Recognition of the HypC/HupF chaperone by an antibody Fv

The starting design was an antibody Fv that lay across several strands and adjoining loops of its target, the bacterial hydrogenase assembly chaperone HypC/HupF.

Target: MCIAVPMKIVELNYPMAICEAKGVRREVNLMLLDESNVKVGDYVVVHVGTAIEVIREEEAKKIWELYEEIEALLEEG

Starting design: VH: QVQLVQSGAEVKKPGSSVKVSCKASGGTFSYYSYHWVRQAPGQGLEWIGRIAVDVDAVNYNQKFKGRATITADKSTSTAYMELSSLRSEDTAVYYCARPSEPGDVVLAYWGQGTLVTVSS VL: QIQLTQSPSSLSASVGDRVTITCSASSSVSNIYWYQQKPGKAPKAWIYYTSNLASGVPSRFSGSGSGTDYTLTISSLQPEDFATYYCQQISITTDTFGGGTKVEIK

A model of the two together, with the target as the first chain:
Amino acid sequence: MCIAVPMKIVELNYPMAICEAKGVRREVNLMLLDESNVKVGDYVVVHVGTAIEVIREEEAKKIWELYEEIEALLEEG
Amino acid sequence: QVQLVQSGAEVKKPGSSVKVSCKASGGTFSYYSYHWVRQAPGQGLEWIGRIAVDVDAVNYNQKFKGRATITADKSTSTAYMELSSLRSEDTAVYYCARPSEPGDVVLAYWGQGTLVTVSS
Amino acid sequence: QIQLTQSPSSLSASVGDRVTITCSASSSVSNIYWYQQKPGKAPKAWIYYTSNLASGVPSRFSGSGSGTDYTLTISSLQPEDFATYYCQQISITTDTFGGGTKVEIK
Repeated sequence: MCIAVPMKIVELNYPMAICEAKGVRREVNLMLLDESNVKVGDYVVVHVGTAIEVIREEEAKKIWELYEEIEALLEEG
Repeated sequence: QVQLVQSGAEVKKPGSSVKVSCKASGGTFSYYSYHWVRQAPGQGLEWIGRIAVDVDAVNYNQKFKGRATITADKSTSTAYMELSSLRSEDTAVYYCARPSEPGDVVLAYWGQGTLVTVSS
Repeated sequence: QIQLTQSPSSLSASVGDRVTITCSASSSVSNIYWYQQKPGKAPKAWIYYTSNLASGVPSRFSGSGSGTDYTLTISSLQPEDFATYYCQQISITTDTFGGGTKVEIK
């Protein structure tokens, strides 16, 4: 099961971008998003190499905090 | 398993064109970017360009802009690189390559290479 | 356009030597990726994201760096390590390879 992860757009050449999360950069397809609604610095939710939604930075941080919290609980096992 | 199988070696005259194919298997063809990299005899690696198949978006090394054309055919899972106005310095092994995962940027899988020789 | 300069272009070393290869970028980059290539073979991905070894790469290899200056180090050179090593940077418009460093047996 693939999960969708928030990433920050750090380079943009619509419809493609380089996005970053946790020090990892990935090539991301933006075809599902309107060009006028994306810019460098925006946060997007990425699933299987494709951005499906633009989200606020605060939402991106909360999602990552949740993933890290779940990972920590699984390790305490 | 992932395989990238390229077309066979070619001998070309200066001024002509060559089109190299790269047939992919393993995984969903349209999820990946396919890269073209060449290596002249005794020389280093030189990036030509890449195609993001799903959106048909291509980026070229500036050196090859205007001479290189990179395309993909989803129905045959095949990427192509065409180089026109060939010169002797275009003699090289041409590789196609792709990353291991969608969105990955490191080229994990490489074709066997296609030798293109340009001579009069 | 970012240029990558590798140093040295070639080196001769003995089995057991510590070997360091440098890759200098013309402007700051986020990460450098390394490839190993043996004669007549396609390159193999070797180090991801500056310091992460690809699967099957021996722990005697390491990568480090930031900004414009990056290194690949082999702590104790082995016979199978004689190859050419290339660094690479990646951007949304252009990828760039360094000129390569050939490691030869002395």

All structures, and all judgments of whether a mutation strengthened, weakened or preserved binding, were computed rather than measured. Binder residues are marked HC (heavy chain) or LC (light chain), and unmarked residues belong to the target. Numbering is sequential along each chain.

Target Glu27 formed a salt bridge with HC Arg50, a hydrogen bond with HC Ser33 and a backbone-to-backbone hydrogen bond with HC Gly103. In CDR-H2, HC Ala52, HC Val55 and HC Ala57 together covered a nonpolar patch of Pro15, Met16 and Met31, while HC Asp54 hydrogen-bonded to Asn29. HC Tyr31 and HC Pro102 rested on Val48, and HC Val105 on Arg26. LC Ile92 made a backbone hydrogen bond to Glu11 and nestled against Glu11 to Asn13 and Met16 to Ile18. LC Ser30 hydrogen-bonded to Arg25, and LC Tyr49 lay against Val24.

1. HC S33N + LC I92V was disfavored by the calculation relative to the starting design, which remained the running best. HC Asn33 still hydrogen-bonded to Glu27, and LC Val92, a carbon smaller than isoleucine, kept the same partners. Nearby, HC Val55 exchanged Met16 for Asn29, HC Arg50 added packing against Glu27, and LC Thr93 reached Asn13. These shifts did not clearly explain the result, and neither mutation could be blamed alone.

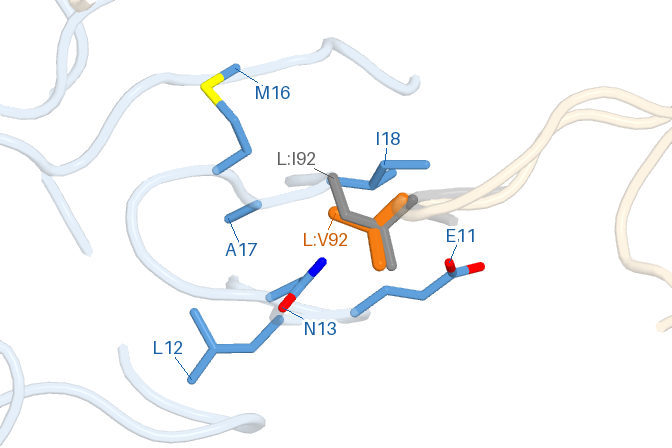
LC I92V is shown beside target Glu11, Asn13, Met16 and Ile18, with the old side chain gray, the new one orange and the target residues blue. Here and below, any dashes link polar atoms that lie close in one sampled model; the text goes by what most predictions agree on, which may be fewer bonds.

2. The calculation strongly disfavored HC V55G + LC T94P. HC Val55 had covered Pro15, Met16 and Met31, whereas LC Thr94 had made no lasting contact with the target. The variant could not be placed reliably, so its contacts were unknown. Glycine loosens a backbone and proline restricts it, so either mutation may have disturbed the shape of a binding loop.

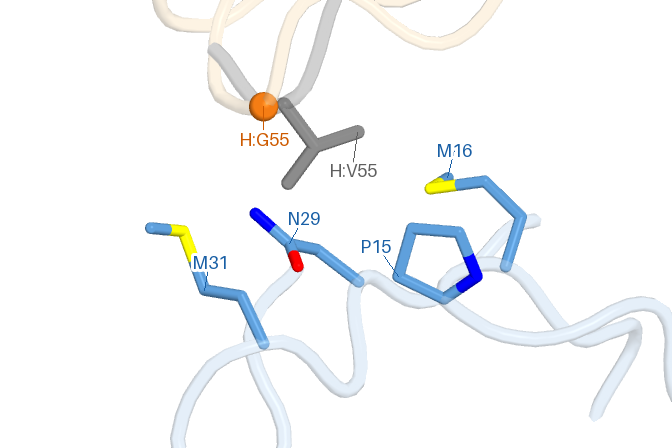
HC V55G is shown near target Pro15, Met16, Asn29 and Met31, with the variant superimposed on the earlier design's pose.

3. HC V55P + HC A57Y + LC I92V was favored by the calculation and became the running best. HC Pro55 kept the valine's partners and added Asn29. Where HC Ala57 had reached only Pro15, the tyrosine spread over Asn13, Pro15 and Met16 and hydrogen-bonded to Asn13. A ring tipped with a hydroxyl plausibly suited this nonpolar patch with a polar rim, although no mutation was tested separately. LC Val92 retained the backbone bond to Glu11 but drew away from Leu12. LC Thr93 gained contact with Asn13, and HC Asp54 lost its bond to Asn29.

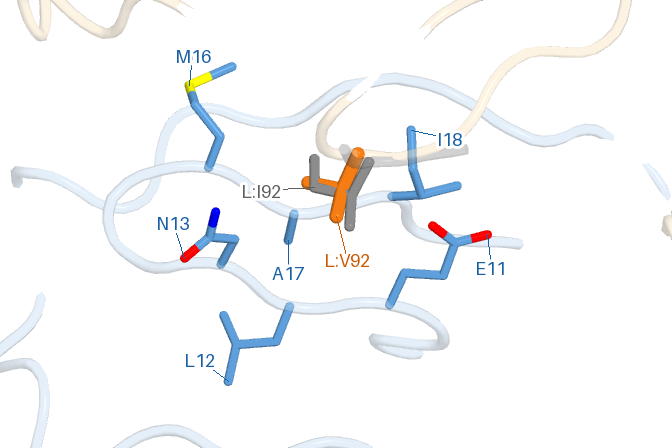
LC I92V is shown among target Glu11, Leu12, Asn13, Met16, Ala17 and Ile18.

4. The variant HC S33P + HC D104G + LC Y49F was strongly disfavored. In the running best, HC Ser33 hydrogen-bonded to Glu27, HC Asp104 formed a salt bridge with Arg26, and LC Tyr49 lay on Val24 and bonded to the backbone of Arg25. No trustworthy pose emerged for the variant. Each mutation removed a polar side-chain group, and the proline and glycine may also have altered their loops, but these effects could not be separated.

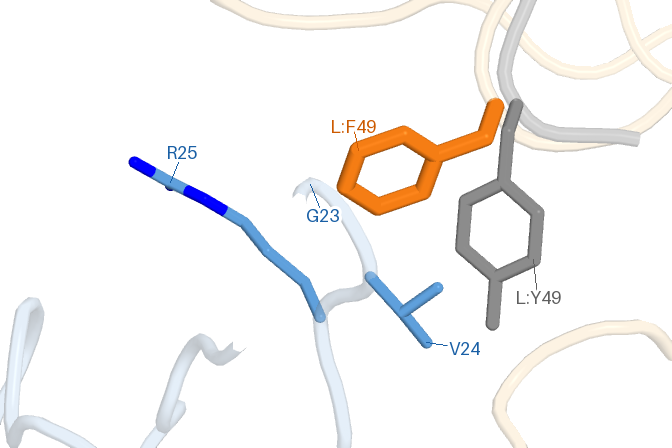
LC Y49F is shown by target Gly23, Val24 and Arg25, with the variant overlaid on the earlier design's pose.

5. HC D54A + LC N31S was favored, and both mutations were carried forward. HC Ala54 only grazed Asn29 and Met31, as the aspartate had. LC Asn31 had brushed Gly23, while the serine found no regular partner, and LC Tyr49 lost its bond to the Arg25 backbone. The contacts offered no explanation for the predicted gain. One possibility was that an unpaired carboxylate near Met31 had been costly to shield from water.

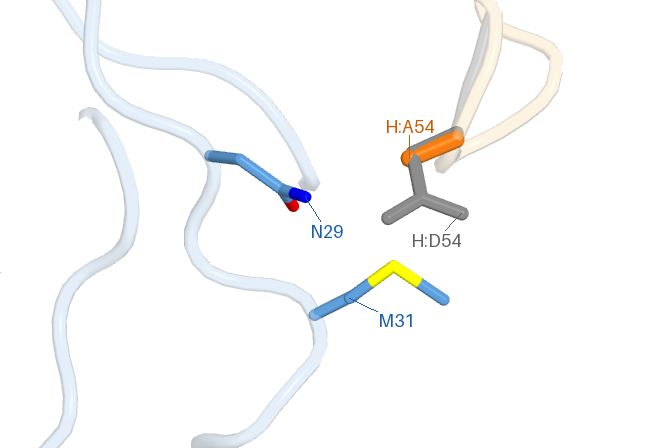
HC D54A is shown next to target Asn29 and Met31.

6. The single mutation LC S91V was strongly disfavored by the calculation. The serine had made glancing contact with Glu11 and Ile18, and the valine skimmed only Glu11. In the other chain, HC Pro55 lost its packing against Pro15, as did HC Tyr57 against Asn13. This suggested that a branched, nonpolar side chain here changed how the Fv was seated.

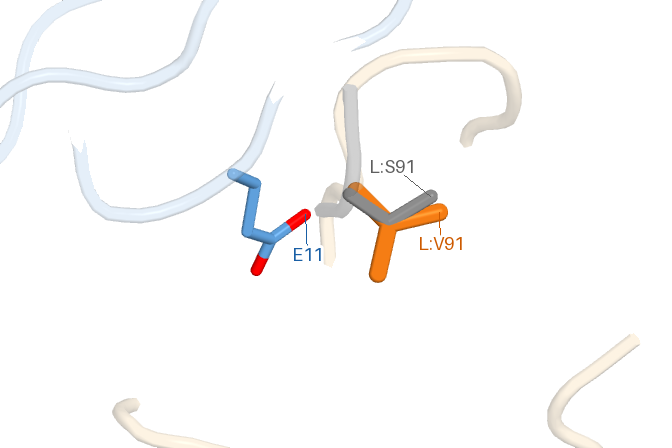
LC S91V is shown with target Glu11.

7. The calculation favored LC Y49T, which joined the running best. The tyrosine had by then been lying across Gly23, Val24 and Arg25, with a hydrogen bond to the Gly23 backbone. Threonine scarcely reached Gly23 and Val24, but HC Val105 gained packing against Glu27. Removing a bulky ring may have let CDR-H3 settle more comfortably, outweighing the contacts given up.

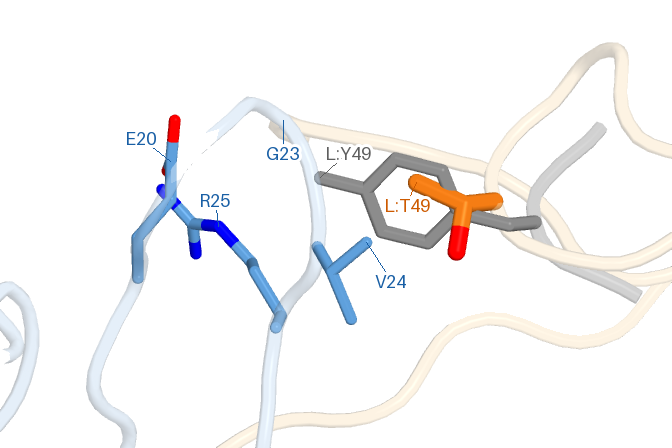
LC Y49T is shown alongside target Glu20, Gly23, Val24 and Arg25.

8. HC P55A was about neutral in the calculation, and proline was retained. Alanine still met Met16 and Met31 but no longer Pro15 or Asn29, and HC Val105 lost Glu27. A small nonpolar side chain against the methionines appeared sufficient at this position, with no strict need for the proline ring.

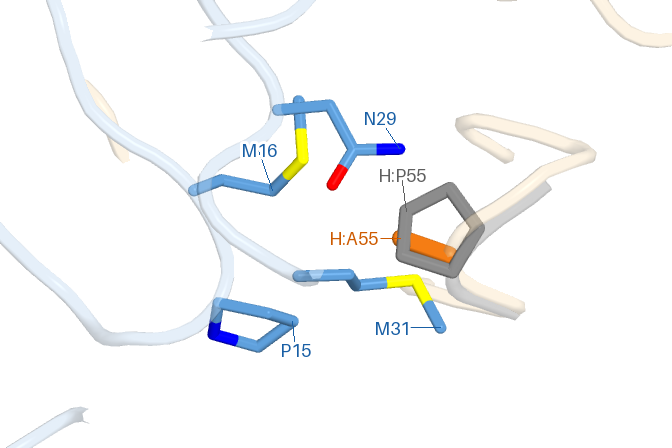
HC P55A is shown with target Pro15, Met16, Asn29 and Met31.

9. HC Y31W + HC P55F was strongly disfavored. HC Tyr31 had rested on Val48, and HC Pro55 on the patch around Met16 and Met31. With both side chains enlarged, the binding pose became too uncertain to read. Crowding was a reasonable inference, but it could have arisen at either site.

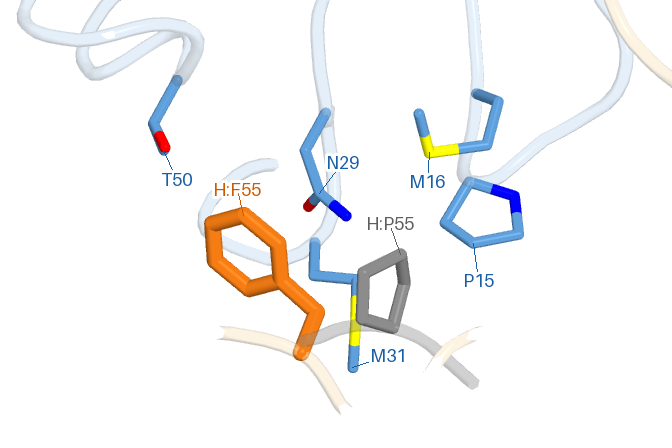
HC P55F is shown near target Pro15, Met16, Asn29, Met31 and Thr50.

10. On its own, HC R50Y was strongly disfavored by the calculation. Tyrosine lay against Glu27 and hydrogen-bonded to it, but could not reproduce the arginine's salt bridge. Packing was also lost between HC Pro55 and Met16, HC Tyr57 and Asn13, and HC Val105 and Glu27. A rigid, neutral ring seemed a poor substitute for a flexible cation facing this carboxylate.

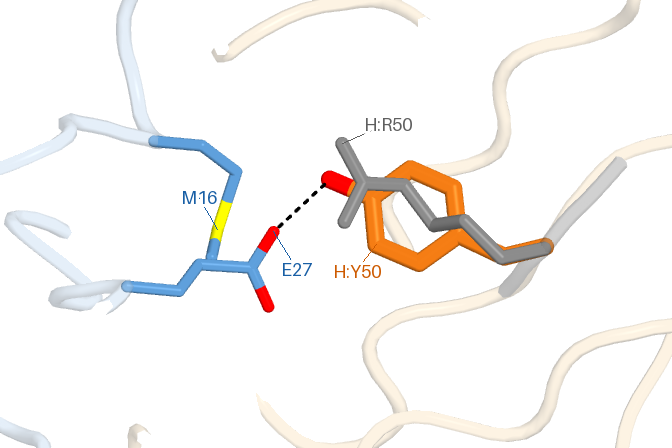
HC R50Y is shown beside target Met16 and Glu27.

11. HC A54N + LC T49Y + LC V92I, which restored two starting residues in the light chain, was disfavored. HC Asn54 gained a backbone hydrogen bond to Asn29, and LC Tyr49 again covered Val24 and bonded to the Arg25 backbone. LC Ile92 kept the bond to Glu11 but missed Leu12, which the valine had regained in the running best, and HC Tyr57 lost Pro15. The added hydrogen bonds thus brought no net gain in predicted binding, although the responsible mutation remained unidentified.

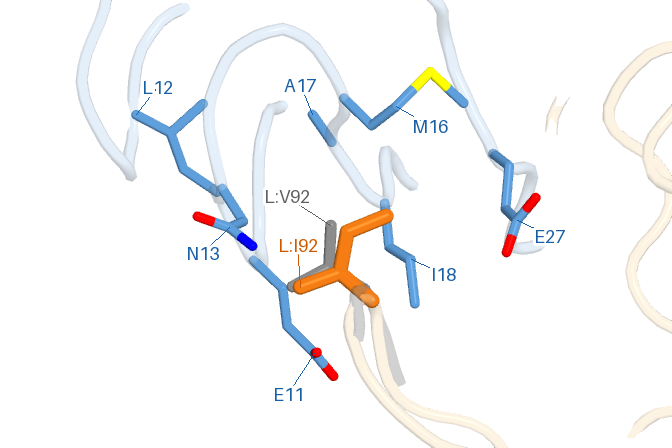
LC V92I is shown among target Glu11, Leu12, Asn13, Met16, Ile18 and Glu27.

12. The calculation disfavored HC Y31I + HC P102H. HC Ile31 preserved contact with Val48, whereas HC His102 gave up the proline's contact there and only brushed Arg26. The rest of CDR-H3 changed partners too. HC Gly103 lost its backbone bond to Glu27, HC Asp104 lost its salt bridge with Arg26, and HC Val105 traded packing against Glu27 for a backbone-to-backbone bond with Arg25. The pattern suggested that proline had organized the loop, though the accompanying mutation may have contributed.

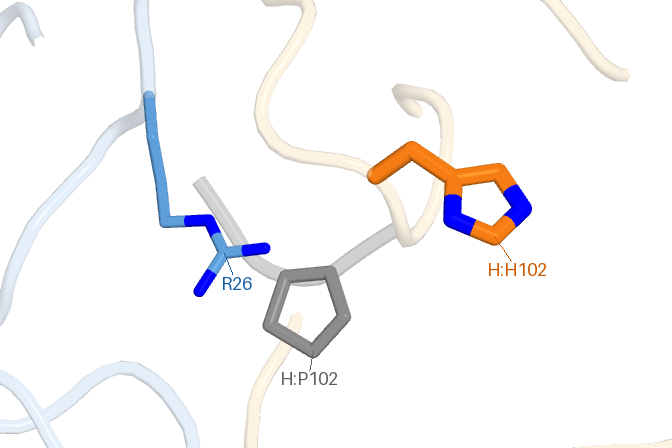
HC P102H is shown near target Arg26, with the old binder superimposed on the new pose.

13. HC R50K + HC V105Y + LC V92F proved strongly disfavored. HC Lys50 kept the salt bridge to Glu27, and HC Tyr105 added Arg25 to the valine's partners. LC Phe92 covered the same residues as before but lacked the backbone bond to Glu11. The hydrogen bonds from HC Ser33 to Glu27 and from LC Ser30 to Arg25 also disappeared, and HC Pro55 left Met31. The new rings may have held polar partners apart, and whether lysine alone would be tolerated was left open.

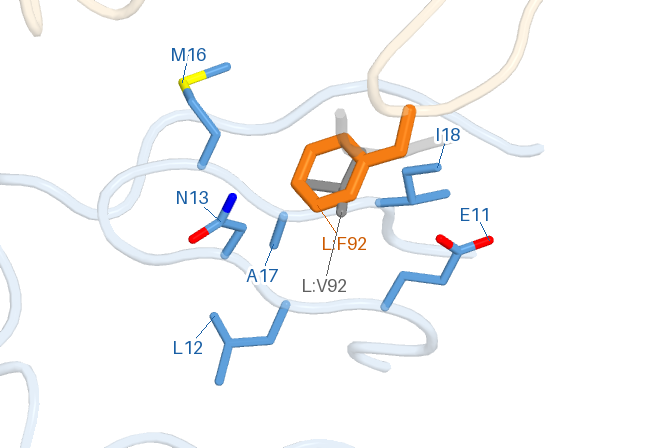
LC V92F is shown with target Glu11, Leu12, Asn13, Met16, Ala17 and Ile18.

14. LC V92M was strongly disfavored by the calculation. Methionine kept the backbone bond to Glu11 and extended to Glu27, but lost Leu12. Meanwhile HC Val105 parted from Glu27, and LC Thr93 from Asn13. The long, flexible side chain may have intruded on the polar surroundings of Glu27, which the compact valine had left clear.

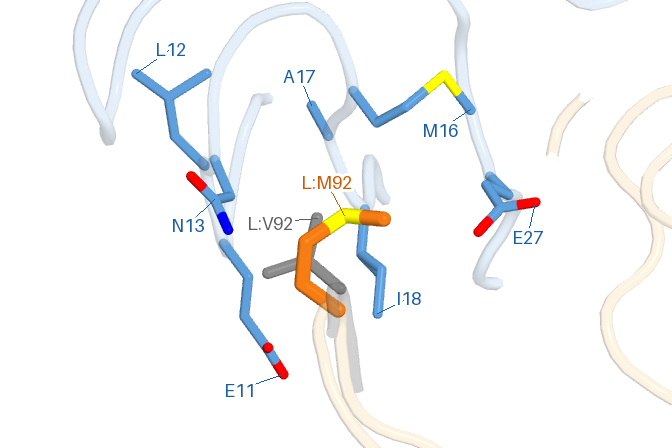
LC V92M is shown beside target Glu11, Leu12, Asn13, Met16, Ile18 and Glu27.

15. LC S30F was neither clearly favored nor disfavored, and the running best kept its serine. Phenylalanine gave up the hydrogen bond to Arg25 but lay against Glu20, Gly23 and Arg25. LC Ile90 gained contact with Ile18, while HC Val105 lost Glu27. Broader packing apparently made up for the missing polar bond.

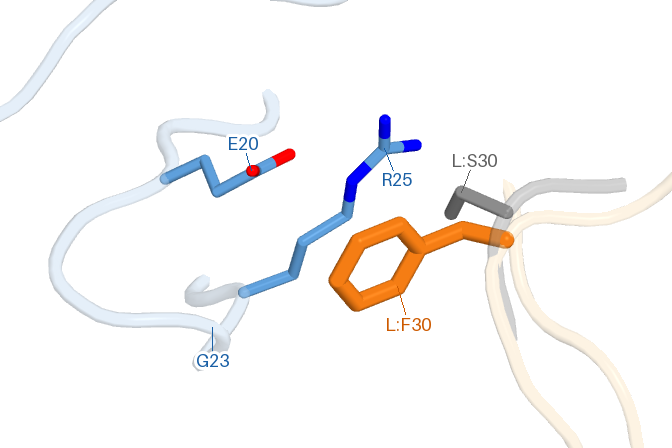
LC S30F is shown next to target Glu20, Gly23 and Arg25.

The best design overall was variant 7, which carried HC D54A + HC V55P + HC A57Y + LC N31S + LC Y49T + LC I92V. The calculation strongly favored it over the starting design, and its interface was predicted with confidence.

Final design: VH: QVQLVQSGAEVKKPGSSVKVSCKASGGTFSYYSYHWVRQAPGQGLEWIGRIAVAPDYVNYNQKFKGRATITADKSTSTAYMELSSLRSEDTAVYYCARPSEPGDVVLAYWGQGTLVTVSS VL: QIQLTQSPSSLSASVGDRVTITCSASSSVSSIYWYQQKPGKAPKAWIYTTSNLASGVPSRFSGSGSGTDYTLTISSLQPEDFATYYCQQISVTTDTFGGGTKVEIK

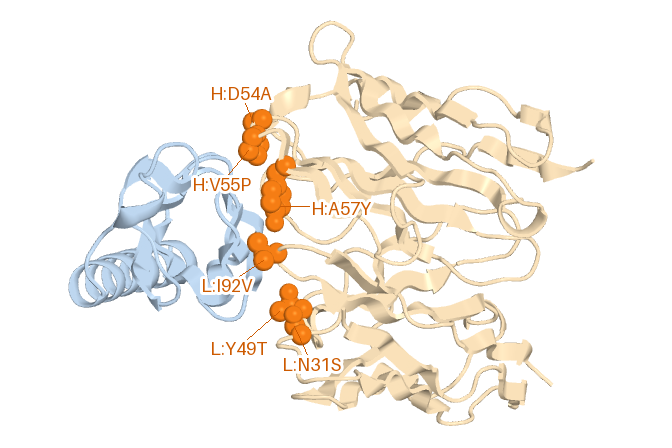
The whole final complex is shown with the target pale blue, the binder pale orange and the side chains that differ from the start as orange spheres.

Taken together, the predictions favored a binder that met Glu27 with arginine at HC 50, serine at HC 33 and the backbone of HC Gly103. The preferred design also kept HC Asp104 paired with Arg26, HC Val105 against Arg26 and Glu27, and HC Tyr31 and HC Pro102 on Val48. The patch around Pro15, Met16 and Met31 suited a small nonpolar residue, proline or alanine, at HC 55. Tyrosine at HC 57, reaching Asn13, and a compact valine at LC 92, bonded through the backbone to Glu11, completed the main interface. Both arrived only in combinations, as did HC Ala54 and LC Ser31. Near Gly23 to Arg25, threonine was preferred to tyrosine at LC 49, while LC 30 accepted serine or phenylalanine.

The clearest changes to avoid, according to the predictions, were tyrosine at HC 50, valine at LC 91 and methionine at LC 92. Combinations that stripped several polar groups, replaced HC Pro102, or put glycine or phenylalanine at HC 55 or phenylalanine at LC 92 were also disfavored. Extra bulk or an extra hydrogen bond was no guarantee of stronger predicted binding, and the favored designs all preserved the polar network around Glu27.